Designing a minibinder for a Nannocystis MerR family regulator

The binder covers a largely helical surface of its target, a MerR family transcriptional regulator from Nannocystis. Nonpolar side chains lie among charged ones there, and the site extends onto a short strand and a loop near the N-terminus. The binder has 93 residues and three helices.

Target sequence: MSHESKGLPRFATPEEVDAAATRRAVEVFRSFPNVYVPAEQVAGAGGIEKLSLTDWVRAGLLPKPEGSGGRGNKSRYPLYAVTCASFVKGQREMGFSLAEIRPQLTVKFGKKIVELLAEPRQSRNDARKNRLDDA

Starting binder sequence: MKEKLKKVREKIYDIAENFEDNEDDIDALEKMLDELEEIKDELKEIRKEIKKMAEEGDEDAEELMIMARKVAIFRNDVVMLINLYYVFLKYAQ

Co-folded model of the target and the binder:
Amino acid sequence: MSHESKGLPRFATPEEVDAAATRRAVEVFRSFPNVYVPAEQVAGAGGIEKLSLTDWVRAGLLPKPEGSGGRGNKSRYPLYAVTCASFVKGQREMGFSLAEIRPQLTVKFGKKIVELLAEPRQSRNDARKNRLDDA
Amino acid sequence: MKEKLKKVREKIYDIAENFEDNEDDIDALEKMLDELEEIKDELKEIRKEIKKMAEEGDEDAEELMIMARKVAIFRNDVVMLINLYYVFLKYAQ
């Protein structure tokens, strides 16, 4: 039953392909809400070091992890964190700041997904969010 | 320059089409991600050329930059989707 998908990307506009890719990603991670992945996988998807994930969580770009972040990388993230990290990486490569990317997540994935992310530290975080790995 | 961007866009479409046929194949997904990384570098070089055109006053540069941005967004969407499947397959097994 996957044979129909072979031709669709070539006939679709870029906007339709963008919407289809986004819909597919959302369907996958909503189907597996109990799947958690190691912090290394999220960091890899984001193109950052594991220690930098905390900055993205504080900026409201990733959900809060579960578990301790002590030695051994024991923090774990829900599967959709991989998709958010990939999106953030792509937008950073295009020159957007973390602050600019936060509202872009709502446009991309909708309010329901953004409500699952960590709450950004609003006024204090804006004044203190000057640490970026590649800003 | 439009032809270079159209060729890059077609490479991305080909990868997306192959992904639809190989979404359960970890090794294929990894190869696709490597190919998409090469495309990122190609787009970076194209954007440098377009910036040079803009500095020289070429009136086509603005349209080309918009096109290059749309191609980069498309590439990013394909990377996003493939990364999700790759991590899921690698971790869920």
């Amino acid at each position: 039953m996957s044979h129909e998908s072979k031709g669709l990307p070539r006939f679709a506009t870029p906007e339709e392909v963008d919407a289809a890719a986004t819909r597919r990603a959302v369907e996958v991670f909503r189907s597996f809400p109990n799947v958690y992945v190691p912090a290394e996988q999220v960091a890899g998807a984001g193109g950052i070091e594991k220690l930098s994930l905390t900055d993205w969580v504080r900026a409201g770009l990733l959900p809060k992890p579960e578990g301790s972040g002590g030695r051994g990388n024991k923090s774990r993230y829900p599967l959709y964190a991989v998709t958010c990290a990939s999106f953030v990486k792509g937008q950073r490569e295009m020159g957007f700041s973390l602050a600019e990317i936060r509202p872009q997540l709502t446009v991309k994935f909708g309010k329901k997904i953004v409500e699952l992310l960590a709450e950004p530290r609003q006024s204090r975080n804006d004044a203190r969010k000057n640490r970026l790995d590649d800003a | 320059m439009k032809e270079k961007l159209k060729k890059v866009r077609e490479k991305i479409y080909d990868i997306a089409e192959n992904f639809e046929d190989n979404e359960d194949d970890i090794d294929a997904l990894e190869k696709m991600l490597d190919e998409l990384e090469e495309i990122k570098d190609e787009l970076k070089e194209i954007r440098k050329e377009i910036k040079k055109m803009a500095e020289e006053g070429d009136e086509d540069a603005e349209e080309l930059m918009i096109m290059a941005r749309k191609v980069a967004i498309f590439r990013n969407d394909v990377v996003m989707l493939i990364n999700l499947y790759y991590v899921f397959l690698k971790y869920a097994q």

All structures and binding outcomes here are computed, not measured. Each step makes one swap in the binder and is compared with the current lead, the best design up to that point.

1. Binder Arg69, in the third helix, rests against target Met94 and Phe96. How is predicted binding affected by Arg69Gly? Prediction: It isn't, really. Glycine only grazes Met94, and binder Tyr13 loses a hydrogen bond to the backbone of target Ala12. The arginine's contacts seem to add little. The starting design remains the current lead.

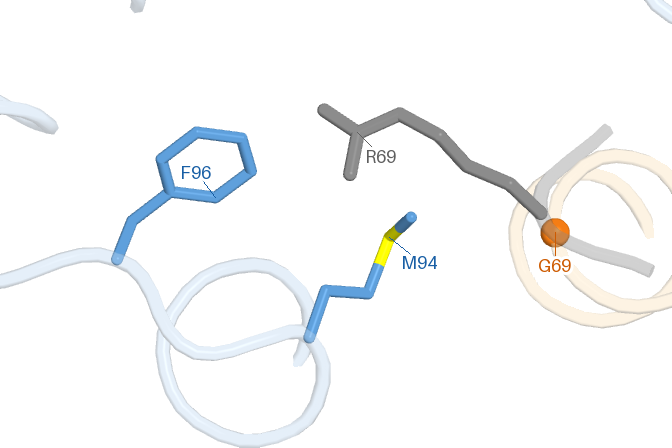
Arg69Gly, with the old side chain in gray, the new residue in orange, and target Met94 and Phe96 in blue. Only one of the repeated predictions is pictured each time, with dashes for its possible hydrogen bonds; the text follows the consensus of the predictions, so the two can differ.

2. Binder Phe19, in the first helix, just brushes target Arg24. What is your best estimate: does Phe19Tyr strengthen, weaken or preserve binding? Prediction: Weakens it greatly, by this estimate. Tyrosine meets target Leu8 and binder Tyr13 reaches target Phe11, while binder Leu81 leaves target Ala25. The added hydroxyl may shift how the binder sits. The swap is dropped.

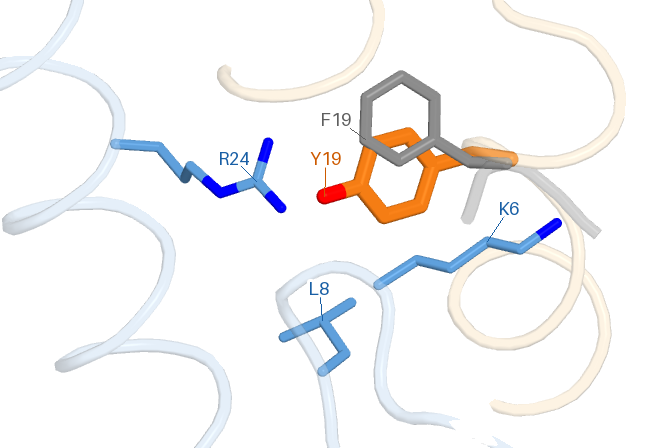
Phe19Tyr, shown with target Lys6, Leu8 and Arg24.

3. Binder Glu17, in the first helix, forms a salt bridge with target Arg10. Is modelled binding worse or better with Glu17Tyr? Prediction: Far worse. Tyrosine lies against Arg10 but cannot pair with its positive charge, which probably explains the loss. A new contact between binder Phe74 and target Pro14 does not compensate, and Glu17 stays.

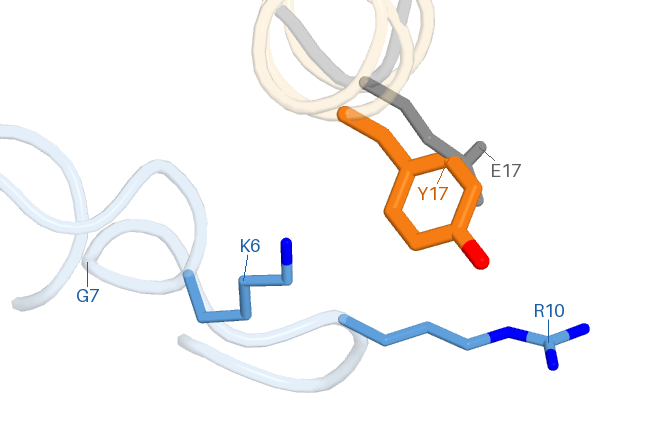
Glu17Tyr, shown with target Lys6, Gly7 and Arg10.

4. Binder Asp77, in the third helix, pairs with target Lys108 but also touches the like-charged target Asp18. How does Asp77Ser affect predicted binding? Prediction: Hardly at all. Serine gives up the salt bridge and hydrogen-bonds to Asp18. Removing an attraction and a repulsion together may leave the balance even. The current lead keeps Asp77.

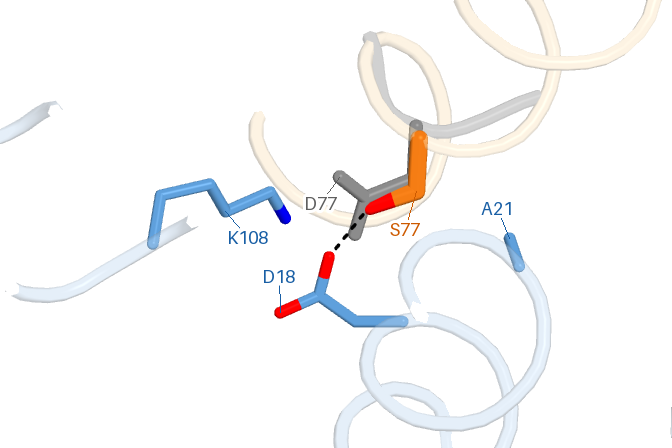
Asp77Ser, with target Asp18, Ala21 and Lys108.

5. Binder Asn76, in the third helix, sits against target Gly90 and hydrogen-bonds to its backbone. Would you estimate that Asn76Asp strengthens, weakens or preserves binding? Prediction: Weakens it sharply, by this estimate. No reliable bound arrangement emerges, so the new contacts are unknown. Asparagine can donate a hydrogen bond to a backbone carbonyl, whereas charged aspartate cannot, a plausible cause. Asn76 stays.

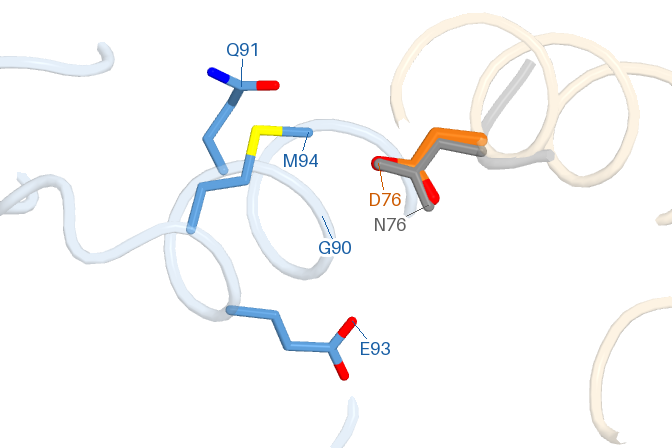
Asn76Asp, with target Gly90, Gln91, Glu93 and Met94.

6. Binder Glu20, in the first helix, makes a salt bridge with target Arg24. Is binding expected to be worse or better with Glu20Tyr? Prediction: Much worse. Tyrosine touches target Lys6, Leu8 and Arg24, and its backbone hydrogen-bonds to Lys6. These contacts apparently cannot replace the charge pair, and binder Leu81 also parts from target Ala25. The swap is discarded.

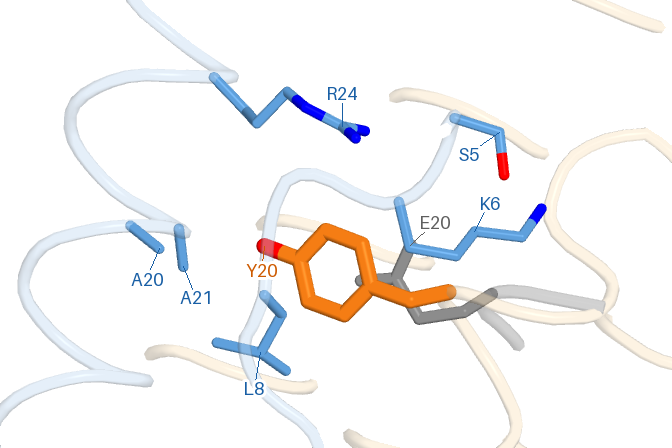
Glu20Tyr, with target residues including Lys6, Leu8 and Arg24.

7. Binder Asp21, in the first helix, has no lasting contact with the target. How is computed binding affected by Asp21Lys? Prediction: Positively. Lysine makes no lasting contact either, and binder Tyr13 loses its hydrogen bond to target Ala12, so the contacts do not explain the gain. Lysine might ease repulsion within this acidic stretch of the binder. Asp21Lys is carried forward in the current lead.

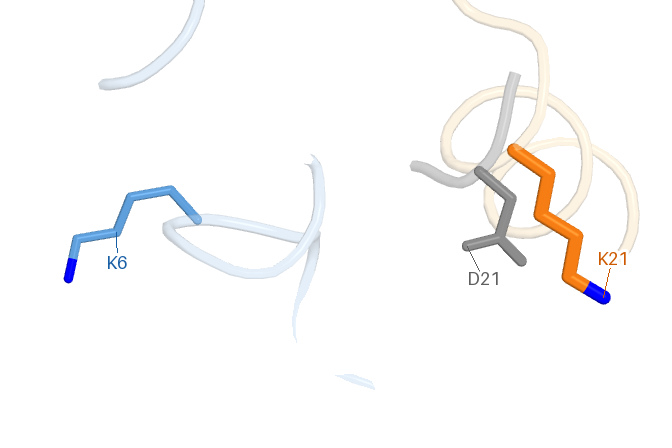
Asp21Lys, shown with target Lys6.

8. In the current lead, binder Glu20 touches target Gly7 and pairs with target Arg24. By your best estimate, does Glu20Gln strengthen, weaken or preserve binding? Prediction: Weakens it greatly, by this estimate. Glutamine lies against target Arg10 and Phe11 instead, while binder Asp77 and Leu81 lose target Ala21 and Ala25, respectively. Because glutamine is nearly the size of glutamate, the missing charge is the likely cause. Glu20 stays.

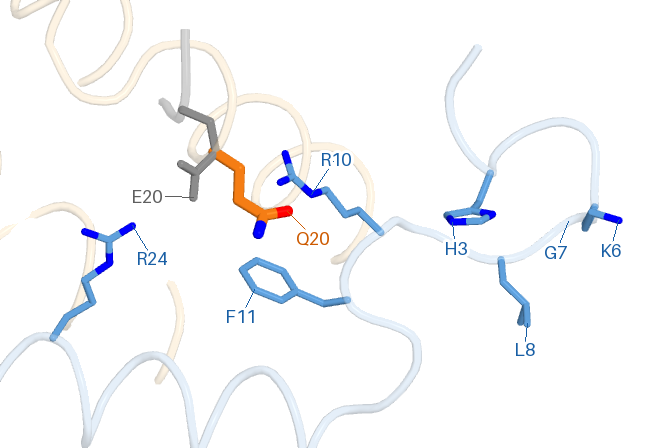
Glu20Gln, with target residues including Gly7, Arg10, Phe11 and Arg24.

9. Binder Asn76 still nestles against target Gly90, hydrogen-bonded to its backbone. Is predicted binding worse or better with Asn76His? Prediction: Far worse. Histidine keeps both interactions, but binder Asp77 separates from target Ala21, and binder Leu81 from target Ala25. The larger ring may displace the third helix, suggesting that size matters here alongside hydrogen bonding. The swap is dropped.

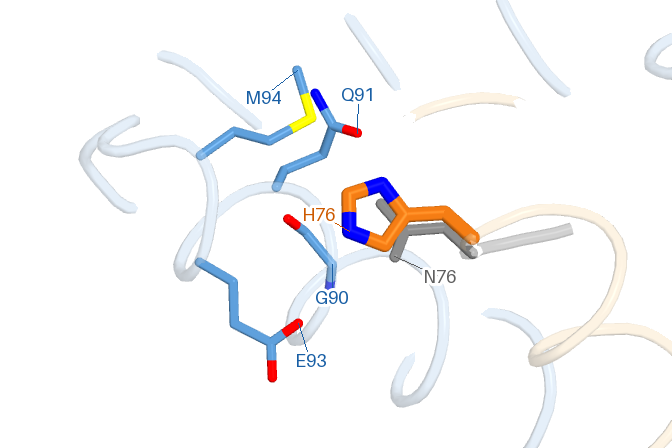
Asn76His, with target Gly90, Gln91, Glu93 and Met94.

10. Binder Val87, late in the third helix, contacts target Val37, Gln41 and Val82. How is modelled binding affected by Val87Ala? Prediction: Positively. Alanine retains Gln41 and Val82. Binder Tyr86 now reaches Gln41 and binder Lys70 forms a salt bridge with target Glu15, although binder Tyr91 loses a hydrogen bond to Gln41. A smaller, helix-favoring residue may let the helix settle more comfortably. Val87Ala joins Asp21Lys in the current lead.

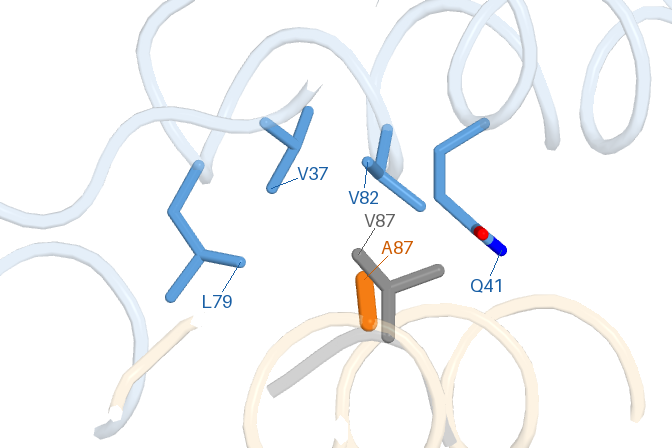
Val87Ala, with target Val37, Gln41, Leu79 and Val82.

11. Binder Tyr13, in the first helix, lies along target Pro9 and Arg10, hydrogen-bonding to the latter's backbone. Would you expect Tyr13Asp to strengthen, weaken or preserve binding? Prediction: Preserves it, by this estimate. Aspartate still touches Arg10, without the hydrogen bond, and binder Arg9 gains one to the backbone of target Ala12, perhaps compensating. The current lead is unchanged.

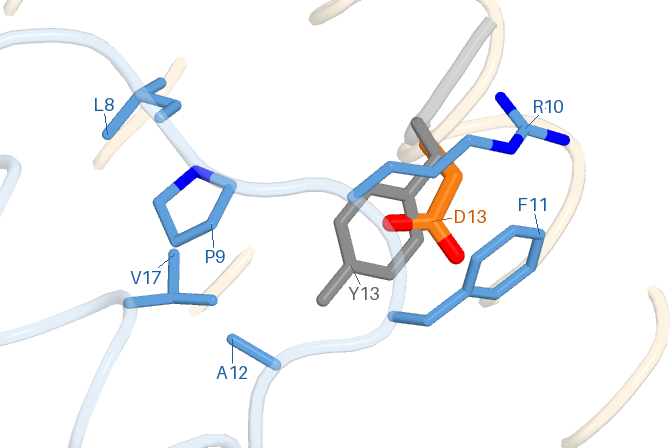
Tyr13Asp, with target residues including Pro9, Arg10 and Ala12.

12. Binder Ala87 sits against target Gln41 and Val82. Is computed binding worse or better with Ala87Ile? Prediction: Much worse. Isoleucine regains target Val37, but binder Lys70, Leu81 and Leu84 lose target Glu15, Ala21 and Phe29, respectively. Both valine and isoleucine trail alanine, suggesting that branched bulk here props the helix away from its other partners. Ala87 stays.

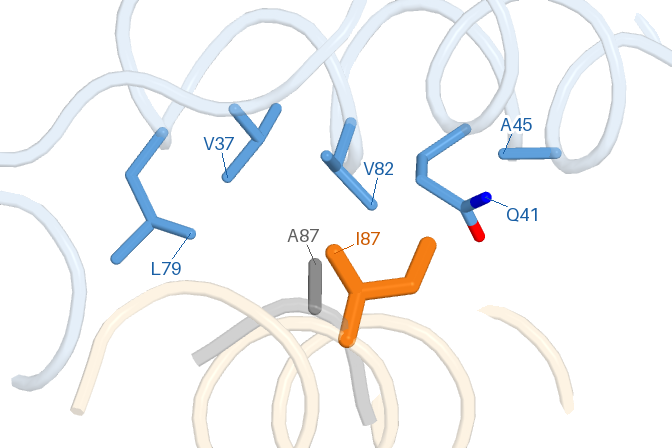
Ala87Ile, with target residues including Val37, Gln41 and Val82.

13. Binder Ala92, in the tail after the third helix, touches target Val35. How is predicted binding affected by Ala92Ile? Prediction: It isn't, to speak of. Isoleucine finds no consistent partner. Binder Tyr91 shifts from target Val37 and Pro38 to Val35, and binder Lys90 meets target Gln41. This end seems able to rearrange at little cost. The swap is not kept.

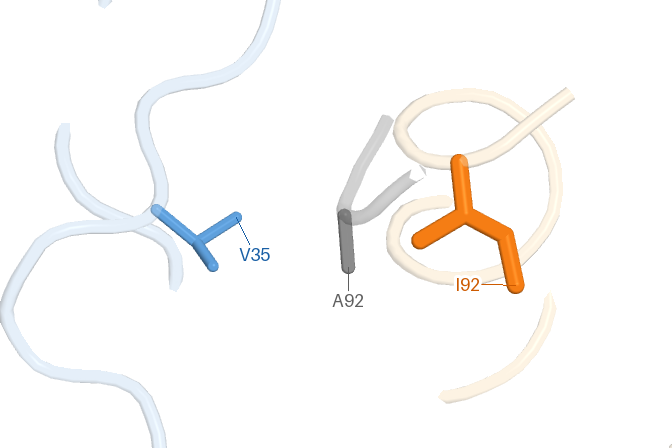
Ala92Ile, shown with target Val35.

14. Binder Glu17 remains paired with target Arg10. What is your estimate: does Glu17Arg strengthen, weaken or preserve binding? Prediction: Weakens it severely, by this estimate. The new arginine has no stable target contact, and losses elsewhere include binder Tyr13's hydrogen bond to Arg10 and binder Lys70's salt bridge. Reversing the charge probably turns attraction into repulsion. The current lead stands.

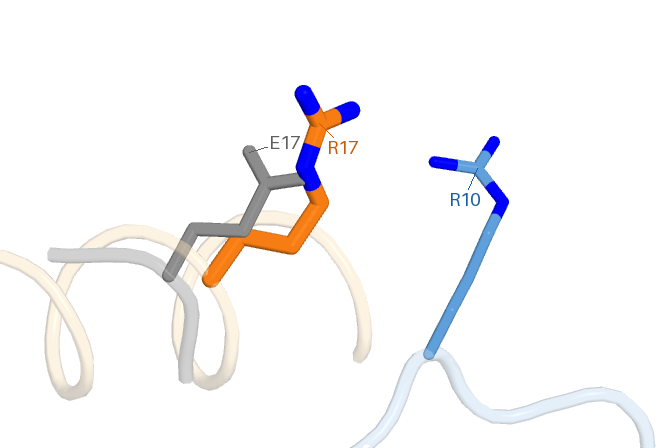
Glu17Arg, shown with target Arg10.

15. Binder Glu20 contacts target Gly7 and holds its salt bridge to target Arg24. Is modelled binding worse or better with Glu20Trp? Prediction: Far worse. Tryptophan spreads over target Lys6, Gly7, Leu8 and Arg24, while binder Leu81 and Leu84 lose target Ala25 and Phe29, respectively. As with tyrosine and glutamine, the absent negative charge is the likeliest explanation. Glu20 is retained.

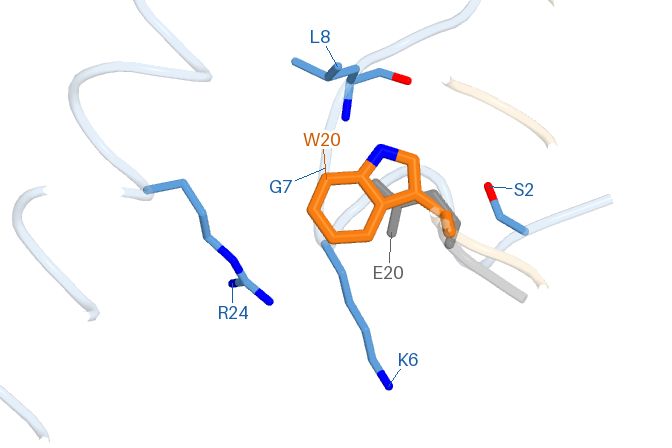
Glu20Trp, with target residues including Lys6, Gly7, Leu8 and Arg24.

16. Binder Leu81, in the third helix, fits against target Ala21, Arg24 and Ala25. How does Leu81Tyr affect expected binding? Prediction: Negatively, by a wide margin. Tyrosine touches and hydrogen-bonds to Arg24 but loses both alanines, and binder Glu23 loses its salt bridge to Arg24. The ring is probably too large for the space that leucine fills. The swap is discarded.

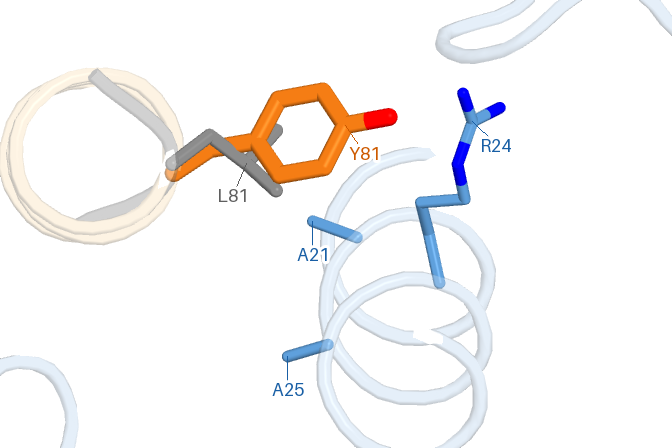
Leu81Tyr, with target Ala21, Arg24 and Ala25.

17. Binder Arg75, in the third helix, forms a salt bridge with target Glu93. Would you estimate that Arg75Lys strengthens, weakens or preserves binding? Prediction: Preserves it, by this estimate. Lysine keeps the bridge, so either positive side chain seems to serve. Nearby, binder Lys40 loses its own bridge to Glu93, while binder Arg47 gains a hydrogen bond to that residue's backbone. Arg75 stays.

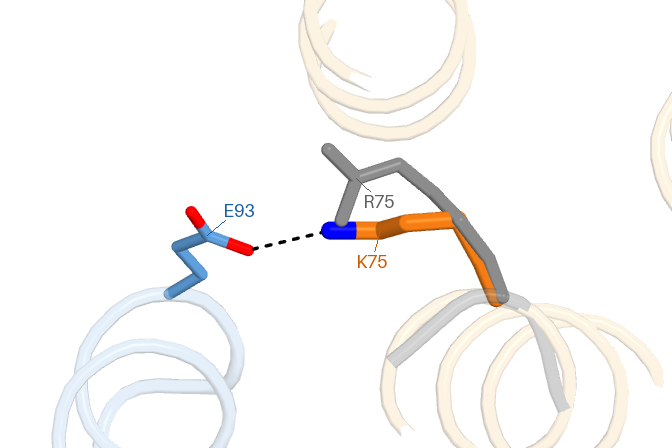
Arg75Lys, shown with target Glu93.

18. Binder Leu81 still covers target Ala21, Arg24 and Ala25. Is predicted binding worse or better with Leu81Gln? Prediction: Worse. Glutamine keeps only Ala21, and binder Lys70 loses target Pro14 and Glu15. A polar amide likely suits this nonpolar patch poorly; together with tyrosine, it suggests that both leucine's shape and its hydrophobicity count. The swap is dropped.

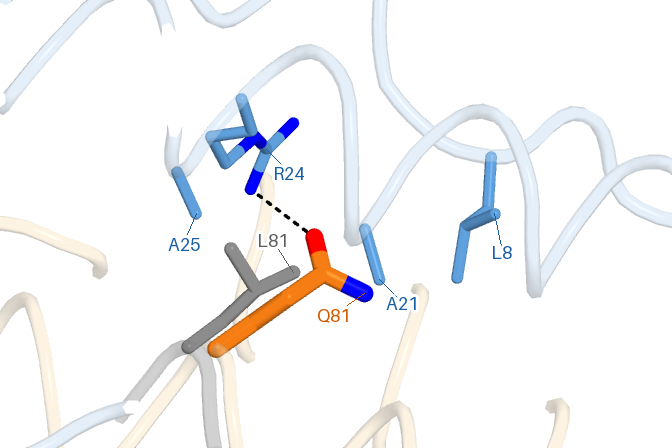
Leu81Gln, with target Leu8, Ala21, Arg24 and Ala25.

19. Binder Glu17 offers its carboxylate to target Arg10. How is computed binding affected by Glu17Asp? Prediction: It isn't, really. Aspartate is shorter but still makes the salt bridge. Set beside tyrosine and arginine, this suggests that negative charge matters more than exact reach at this position. The current lead keeps Glu17.

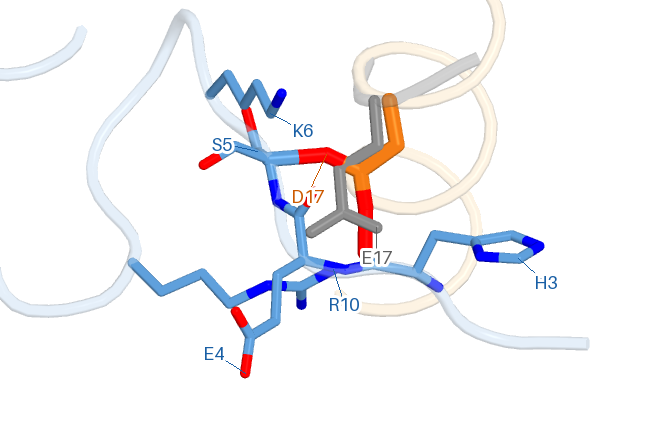
Glu17Asp, with target residues including Lys6 and Arg10.

The best design overall is Asp21Lys/Val87Ala. It is predicted to bind far better than the starting design, and its interface is modelled with confidence.

Final binder sequence: MKEKLKKVREKIYDIAENFEKNEDDIDALEKMLDELEEIKDELKEIRKEIKKMAEEGDEDAEELMIMARKVAIFRNDVVMLINLYYAFLKYAQ

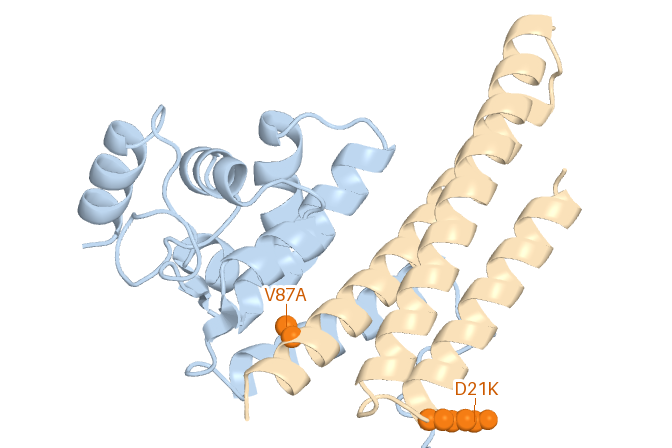
The final complex, with the target in pale blue, the binder in pale orange and the Asp21Lys/Val87Ala side chains as orange spheres.

The predictions favor a binder whose third helix lies snugly along the target. They prefer leucine at binder position 81, against target Ala21, Arg24 and Ala25; every swap that loses the Ala25 contact fares worse. At binder position 76 they prefer asparagine, a compact, neutral hydrogen-bond donor, against target Gly90, and at 87 a small alanine against target Gln41 and Val82. Binder Met80, Leu84 and Phe88 supply further nonpolar contact, though no swap tests them.

On the first helix, the predictions favor negative charges facing the target's arginines: glutamate or aspartate at binder position 17 for Arg10, and glutamate at 20 for Arg24. Lysine is preferred to aspartate at binder position 21, without an evident partner. Binder positions 13, 69, 75, 77 and 92 each tolerate the one alternative tried.

The changes to avoid in the binder, by these predictions, are trading the charge at 17 or 20 for broader contact or a neutral side chain, reversing it at 17, and placing tyrosine at 19, aspartate or histidine at 76, a bulky or polar residue at 81, or a branched one at 87.